The target is a DUF5348 domain-containing protein from Bacillota, possibly a single domain of it, and the binder is a nanobody (VHH). The site is a threonine-rich stretch of β-strands together with adjoining loops.

Target sequence: MKQLVYNRRTDRYVIKGEGDERELHCGSIFEVLLDRQWITTTIEMQWTNGVGTYYLTTRALSLENIVAYKVPVR

Starting nanobody sequence: QWQLVESGGGLVQAGGSLRLSCTASGFTSTIILMGWYRQTAGNEREWVAFIREDGGTNYADSVKGRFTISRDNAKNTVYLQMNSLKPEDTAVYYCAAATSLLDEFSWGQGTPVTVSS

Predicted structure:
Amino acid sequence: MKQLVYNRRTDRYVIKGEGDERELHCGSIFEVLLDRQWITTTIEMQWTNGVGTYYLTTRALSLENIVAYKVPVR
Amino acid sequence: QWQLVESGGGLVQAGGSLRLSCTASGFTSTIILMGWYRQTAGNEREWVAFIREDGGTNYADSVKGRFTISRDNAKNTVYLQMNSLKPEDTAVYYCAAATSLLDEFSWGQGTPVTVSS
């Protein structure tokens, strides 16, 4: 099982696990396990007052504190 | 060779409506996600709306309640109905499609929308 993890050094989210790490960019397409279903999503950035905040398009969720979430990826 | 062809853009007054269309052809795998992005000069593309293979839809907060994405499977066409348009909706609207897990989007050439005040 892989997890969506924020990397502070690169300011990027990565899909990490099983000895692998894949860096994500705006428009990257992947699956997440939400409500016991695998759902295709993307990661995007919203700009507010010159500050960029990442979010997932399938839920329009803020990724603040996502390091504490376990988001398995296939 | 695959194609994504957008149409329906134009000039409209604030408060008006437009309907964008995007027809997909030539894709050799199932399209699992289709949707719309928009872009203004000097800025990165902004996500607007998606429709998934199962019919599920999602919208950016800035358009929720005003825009509706839908699909006509018989014509392999996705629509974006844009109501209550505002000047800040002015952009080039791009159709996007994904055909497999973790692939990059395929992009159309864009259809310009101008909303005058």
């Amino acid at each position: 099982m892989k997890q969506l993890v924020y990397n502070r050094r690169t300011d990027r989210y990565v899909i990490k696990g099983e000895g692998d790490e894949r860096e994500l960019h705006c428009g990257s397409i992947f699956e997440v396990l939400l409500d016991r279903q695998w759902i295709t999503t993307t990661i995007e950035m919203q700009w507010t007052n010159g500050v960029g905040t990442y979010y997932l398009t399938t839920r329009a969720l803020s990724l603040e504190n996502i390091v504490a979430y376990k988001v398995p990826v296939r | 060779q695959w194609q994504l062809v957008e149409s329906g853009g134009g000039l409209v007054q604030a408060g008006g409506s437009l309907r964008l269309s995007c027809t997909a052809s030539g894709f050799t795998s199932t399209i699992i996600l289709m949707g719309w992005y928009r872009q203004t000069a000097g800025n990165e593309r902004e996500w607007v709306a998606f429709i998934r293979e199962d019919g599920g839809t999602n919208y950016a907060d800035s358009v929720k309640g005003r825009f509706t994405i839908s699909r006509d499977n018989a014509k392999n066409t996705v629509y974006l109905q844009m109501n209550s348009l505002k000047p800040e909706d002015t952009a080039v609207y791009y159709c996007a499609a994904a055909t497999s897990l973790l692939d990059e989007f395929s992009w159309g050439q864009g259809t310009p929308v101008t909303v005058s005040s």

The target's strands contribute R22, G27, S28, I29, T40, T41, T42, E44 and Y55 to the site, and its loops add H25, T57, T58 and R59. Numbering runs sequentially along each chain, without an antibody scheme. All structures and shifts in binding described here are computed rather than measured. Each mutant is built from and compared with the parent sequence, meaning the best design up to that point. Initially this is the starting nanobody, which cannot be placed reliably on the target.

The mutant F50->N/A98->V ranks worse than the parent sequence. It replaces an aromatic ring in the binder's CDR2 loop with a small amide and adds a branched side chain in CDR3. Neither design has a dependable binding geometry, so contacts cannot explain the result.

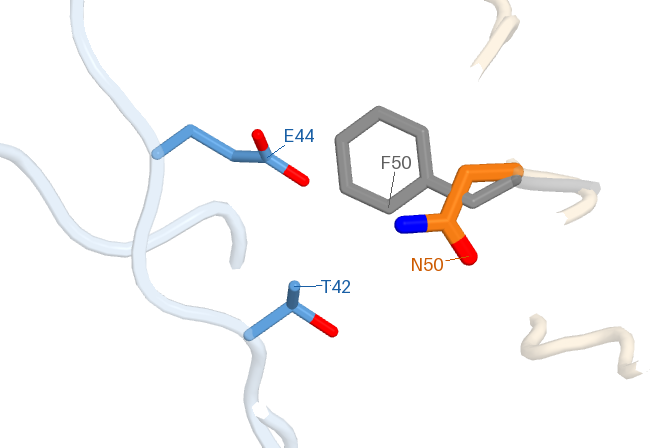
Binder change F50->N near target T42 and E44, with the parent overlaid on the mutant's pose; close-ups show old side chains in gray, new ones in orange and target residues in blue. Throughout, dashed lines are the polar contacts of just the one model drawn; some don't hold up in repeat predictions, and the text doesn't count them.

R52->Y/L101->S comes out behind in the prediction. CDR2 exchanges a positive charge for a phenol ring, while CDR3 trades a hydrophobic side chain for a small polar one. The nanobody's placement remains uncertain.

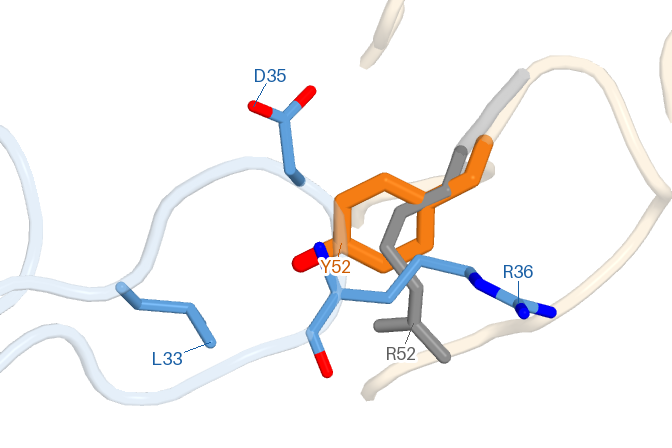
Binder change R52->Y with target L33, D35 and R36, the parent overlaid on the mutant's pose.

Predicted affinity is lower for R52->Y/D54->G/L101->S. Removing a CDR2 carboxylate and allowing more backbone freedom through glycine does not rescue the previous pair of changes or yield a trustworthy pose.

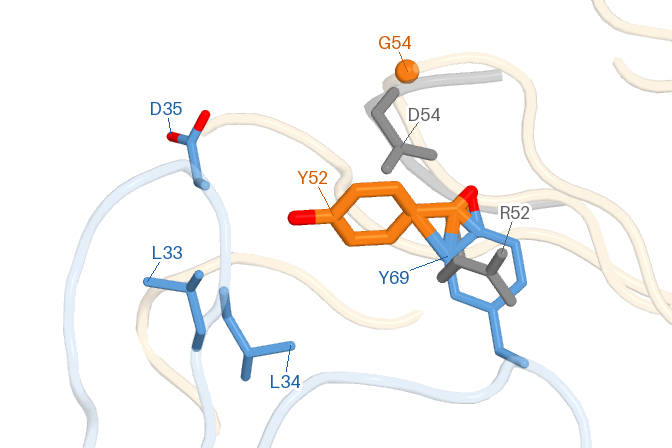
Binder changes R52->Y/D54->G with target L33, L34, D35 and Y69, the parent overlaid on the mutant's pose.

F50->L/Y59->F/L102->R is predicted to be about neutral, and the parent sequence is retained. In CDR2, position 50 stays hydrophobic and position 59 loses only a hydroxyl, while CDR3 gains a positive charge. With the interface unresolved, tolerated changes cannot be told from offsetting ones.

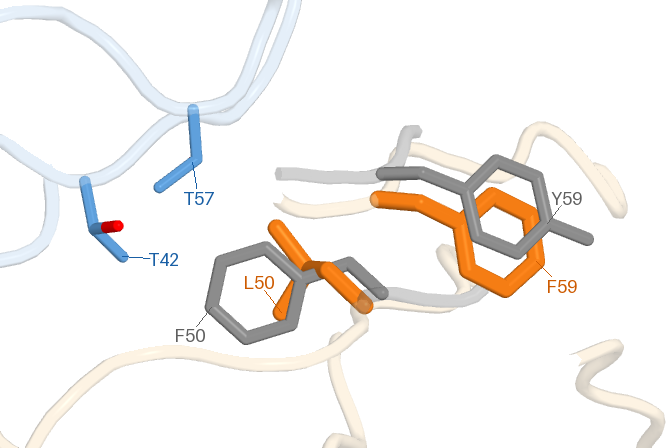
Binder changes F50->L/Y59->F beside target T42 and T57.

The combination L33->I/Y59->R/L101->V is expected to hurt. It puts β-branched side chains in CDR1 and CDR3 and replaces a CDR2 aromatic with a cation. No reliable contacts are available to account for the decline.

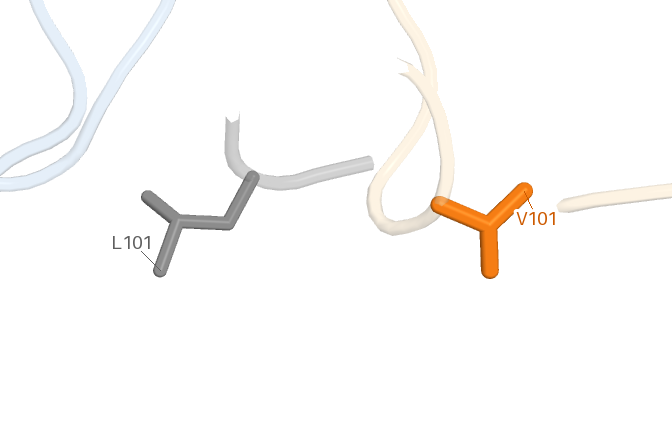
Binder change L101->V, the parent overlaid on the mutant's pose, with no target residue near enough to draw.

F50->S/L101->H/L102->M is predicted to be deleterious. Binder positions 50 and 101 become more polar, and 102 takes a more flexible chain. Loss of hydrophobic surface could be responsible, although the pose is too uncertain to show this.

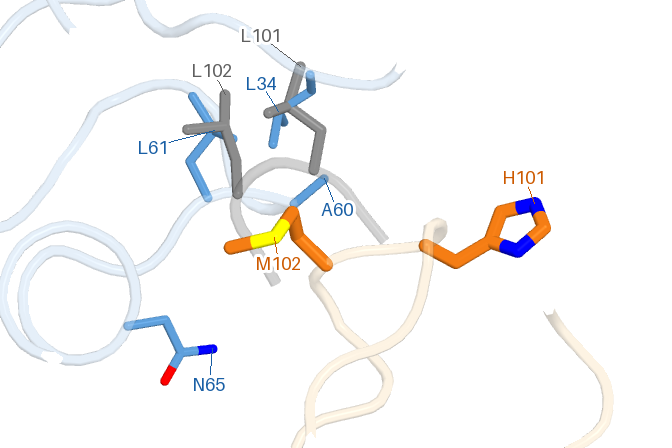
Binder changes L101->H/L102->M with target L34, A60, L61 and N65, the parent overlaid on the mutant's pose.

With R52->Y/D103->T, the nanobody ranks worse. A positive charge leaves CDR2 and a negative one leaves CDR3, both replaced by hydroxyl-bearing residues. Neither new side chain can be assigned a target partner with confidence.

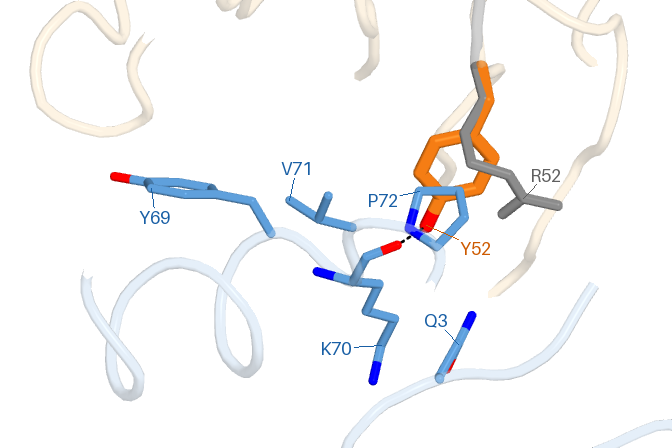
Binder change R52->Y with target Q3, Y69, K70, V71 and P72, the parent overlaid on the mutant's pose.

I32->P/L102->I/E104->T lowers predicted affinity. Proline restricts the CDR1 backbone, while CDR3 gains two β-branched residues and loses a carboxylate. The loops may change shape, but no well-defined complex supports that inference.

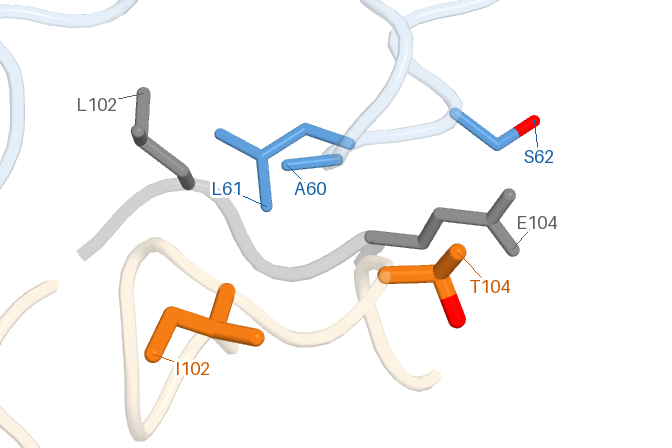
Binder changes L102->I/E104->T with target A60, L61 and S62, the parent overlaid on the mutant's pose.

The mutant L33->G/N58->S falls behind the parent sequence in the prediction. It removes a CDR1 side chain and shortens a polar one in CDR2, and the binding mode stays undetermined.

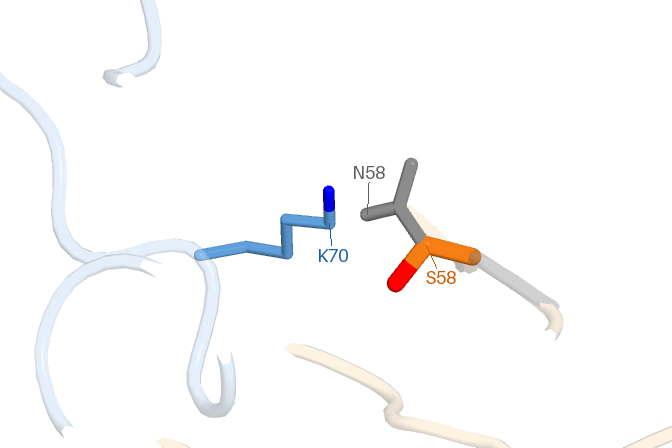
Binder change N58->S with target K70, the parent overlaid on the mutant's pose.

L33->Y/L101->F is expected to hurt binding. Aromatic rings in place of leucines offer broader packing surfaces in CDR1 and CDR3, yet the added bulk does not settle the nanobody on the target.

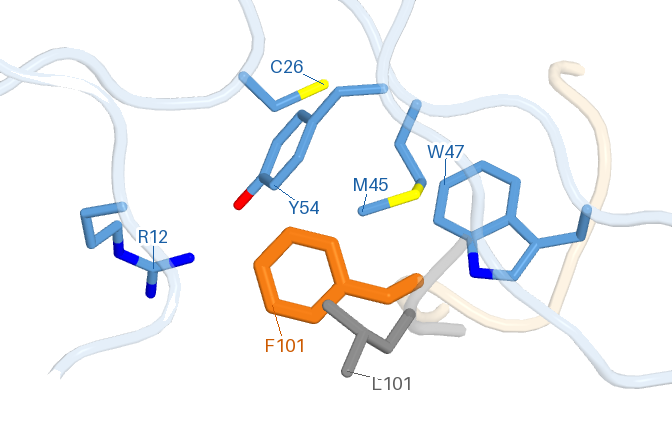
Binder change L101->F with target R12, C26, M45, W47 and Y54, the parent overlaid on the mutant's pose.

L102->E/D103->E/E104->D comes out ahead in the prediction and becomes the parent sequence. With these adjacent CDR3 changes, the nanobody adopts a credible pose. Binder D104 hydrogen-bonds to target H25, binder E103 grazes target I29, and binder E102 has no consistent partner. A carboxylate is a good acceptor for a histidine ring NH, and the shorter aspartate may hold it at a suitable distance. Position 102 may simply suit a polar residue if it faces solvent. Because the changes arrive together, none can be credited alone.

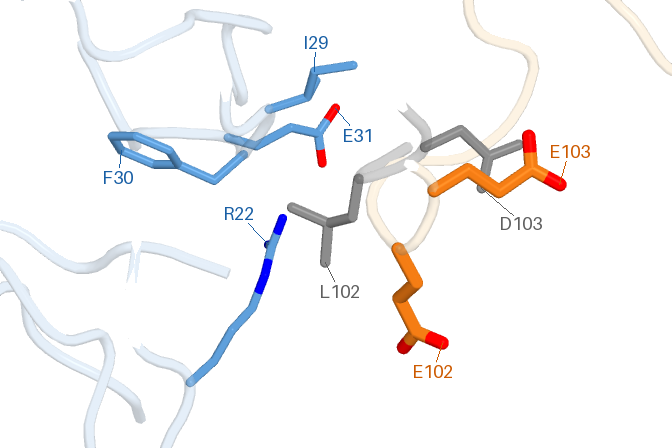
Binder changes L102->E/D103->E beside target R22, I29, F30 and E31.

Against this parent sequence, R52->S/N58->S/L101->Y ranks far worse. In the parent, binder R52 rests on target T40, while binder N58 lies against target T57 and T58 and hydrogen-bonds to the latter's backbone. Binder L101 contacts target F30 and E31 and makes a backbone hydrogen bond to target R22. The mutant no longer has a reliable pose. The serines may be too short to reach the target's threonines, and tyrosine may fit poorly in the leucine's place.

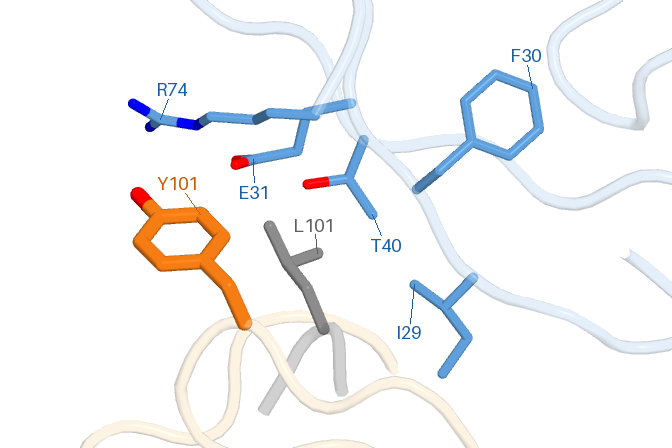
Binder change L101->Y beside target I29, F30, E31, T40 and R74.

Predicted affinity is much lower for R52->L/D104->Y. The changes remove the binder arginine lying against target T40 and the aspartate bonded to target H25, and the placement becomes uncertain. A bulky tyrosine probably cannot reproduce the short carboxylate's geometry, although the leucine may share the blame.

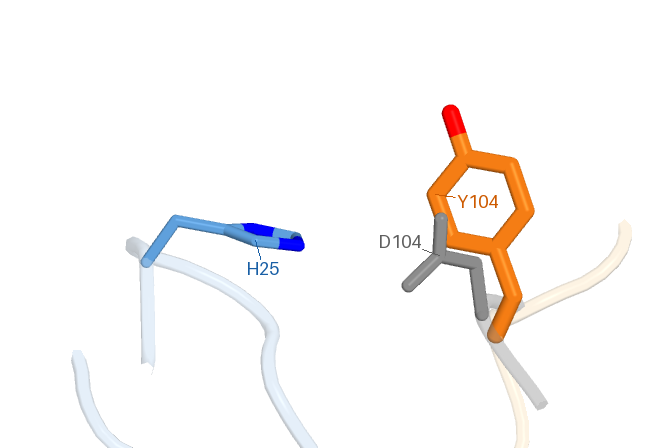
Binder change D104->Y with target H25, the mutant overlaid on the parent's pose.

F50->W/R52->Y is predicted to be strongly deleterious. In the parent sequence, binder F50 covers target T42 and T57, near the contact between binder R52 and target T40. The mutant has no well-defined interface. Threonine methyl groups offer a shallow nonpolar surface that suits a phenyl ring, and the larger indole may crowd it, particularly with a second aromatic residue nearby.

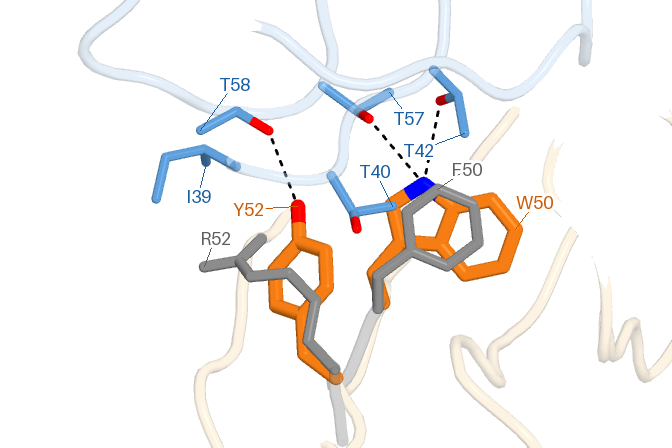
Binder changes F50->W/R52->Y beside target I39, T40, T42, T57 and T58.

The CDR3 mutant A98->Y/D104->N/F105->V comes out far behind in the prediction. Beforehand, binder A98 just reaches target I29, binder D104 bonds to target H25, and binder F105 lies across target I29 and T42. Afterwards, no contacts can be assigned with confidence. Tyrosine may overfill the alanine's space, asparagine lacks the aspartate's charge, and valine offers less packing surface than phenylalanine. Any of these could contribute.

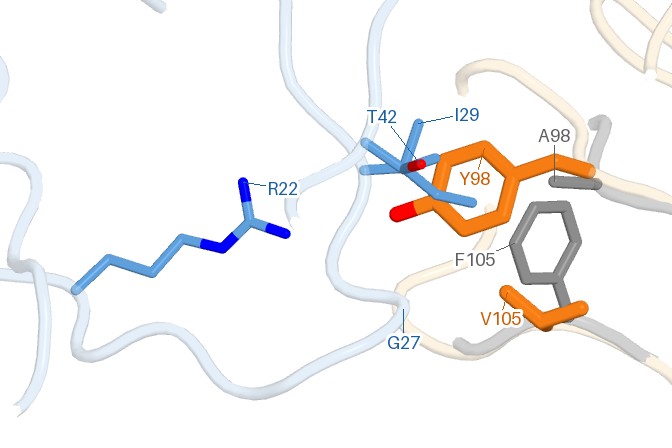
Binder changes A98->Y/F105->V with target R22, G27, I29 and T42, the mutant overlaid on the parent's pose.

For R52->Y/E102->Q, predicted affinity is much higher, and both changes enter the parent sequence. Where binder R52 only leaned on target T40, Y52 keeps that packing and adds hydrogen bonds to the T40 backbone and to target T58. Binder Q102 brushes target I29, whereas E102 had no steady contact. Elsewhere, binder E103 gains a backbone hydrogen bond to target R22, and binder K64 settles against target R59 despite their like charges. Binder N58 gives up its contacts with target T57 and T58.

Tyrosine plausibly suits this patch because its ring and hydroxyl match the mixed nonpolar and polar character of threonine. However, every earlier mutant containing R52->Y ranks worse than its parent, so any benefit appears to depend on the surrounding sequence, perhaps on having both F50 and the revised CDR3. Removing a charge from that acidic loop through Q102 may also help.

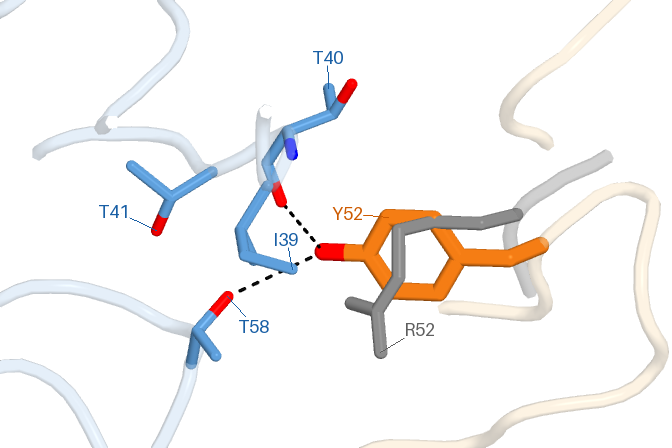
Binder change R52->Y beside target I39, T40, T41 and T58.

I32->V/Y52->L/F105->L is expected to hurt substantially. Binder residue 32, in CDR1, makes only glancing contact with target T40 in either form. Binder L52 touches target T58 but loses the tyrosine's hydrogen bonds and its packing against target T40. Binder L105 retains target I29 but no longer reaches T42. Target R59 also loses its salt bridge with binder D61 and its packing with binder K64. The pattern suggests that leucine lacks the reach of these aromatic residues and, at 52, a useful polar group.

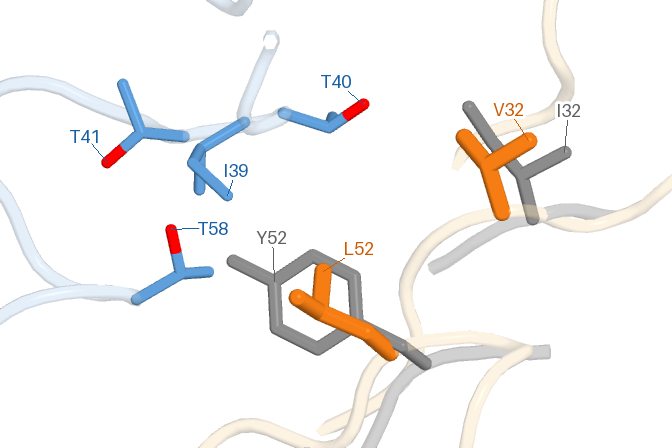
Binder changes I32->V/Y52->L beside target I39, T40, T41 and T58.

F50->K/Y52->F ranks far worse than the parent sequence. A flexible, charged lysine replaces the binder ring covering target T42 and T57, and phenylalanine lacks the hydroxyl with which binder Y52 can bond to target T40 and T58. The mutant cannot be placed reliably. Both losses are plausible causes, so the hydroxyl's own contribution remains unresolved.

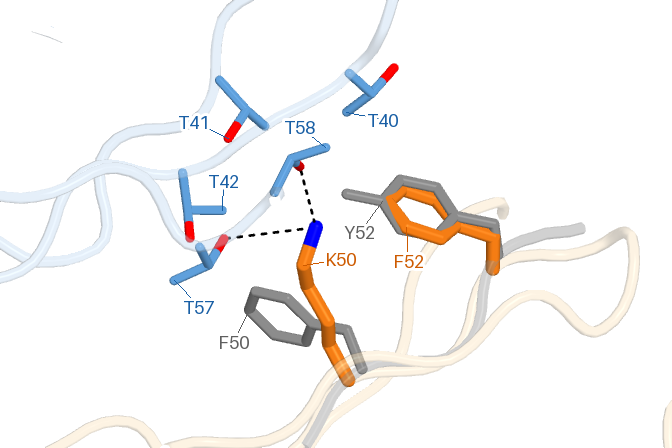
Binder changes F50->K/Y52->F beside target T40, T41, T42, T57 and T58.

The best design overall is the R52->Y/E102->Q mutant, which differs from the starting nanobody by R52->Y/L102->Q/D103->E/E104->D. It ranks far better than the start, and its interface is predicted with moderate confidence.

Final nanobody sequence: QWQLVESGGGLVQAGGSLRLSCTASGFTSTIILMGWYRQTAGNEREWVAFIYEDGGTNYADSVKGRFTISRDNAKNTVYLQMNSLKPEDTAVYYCAAATSLQEDFSWGQGTPVTVSS

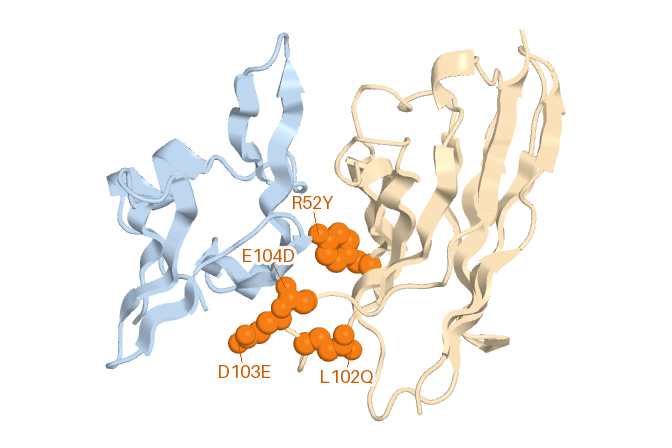
The whole final complex, with the target in pale blue, the binder in pale orange and side chains that differ from the start as orange spheres.

On this target, the predictions favor aromatic side chains over the threonine-rich surface: binder F50 on target T42 and T57, binder F105 on target I29 and T42, and binder Y52 packing against target T40 while hydrogen-bonding to its backbone and to target T58. They also favor well-placed acidic residues in CDR3. Binder D104 bonds to target H25, and binder E103 engages target R22 through a salt bridge, packing and a backbone hydrogen bond, while pairing backbone to backbone with target I29. Binder position 102 makes little contact and accommodates a polar glutamine.

The framework completes the modelled interface, though no mutant tests it. Binder Y37 contacts and hydrogen-bonds to target E44, and binder W47 lies against target E44, Y55 and T57. Binder D61 forms a salt bridge with target R59, with binder K64 alongside.

Since every mutant combines changes, the cautions for individual positions are inferences. The predictions disfavor designs with a polar residue or tryptophan at binder position 50, a small or aliphatic residue at 52, a replacement for L101, an uncharged residue at 104, or a smaller aliphatic side chain at 105. They favor keeping F50, Y52 and F105 together, supported by E103 and D104.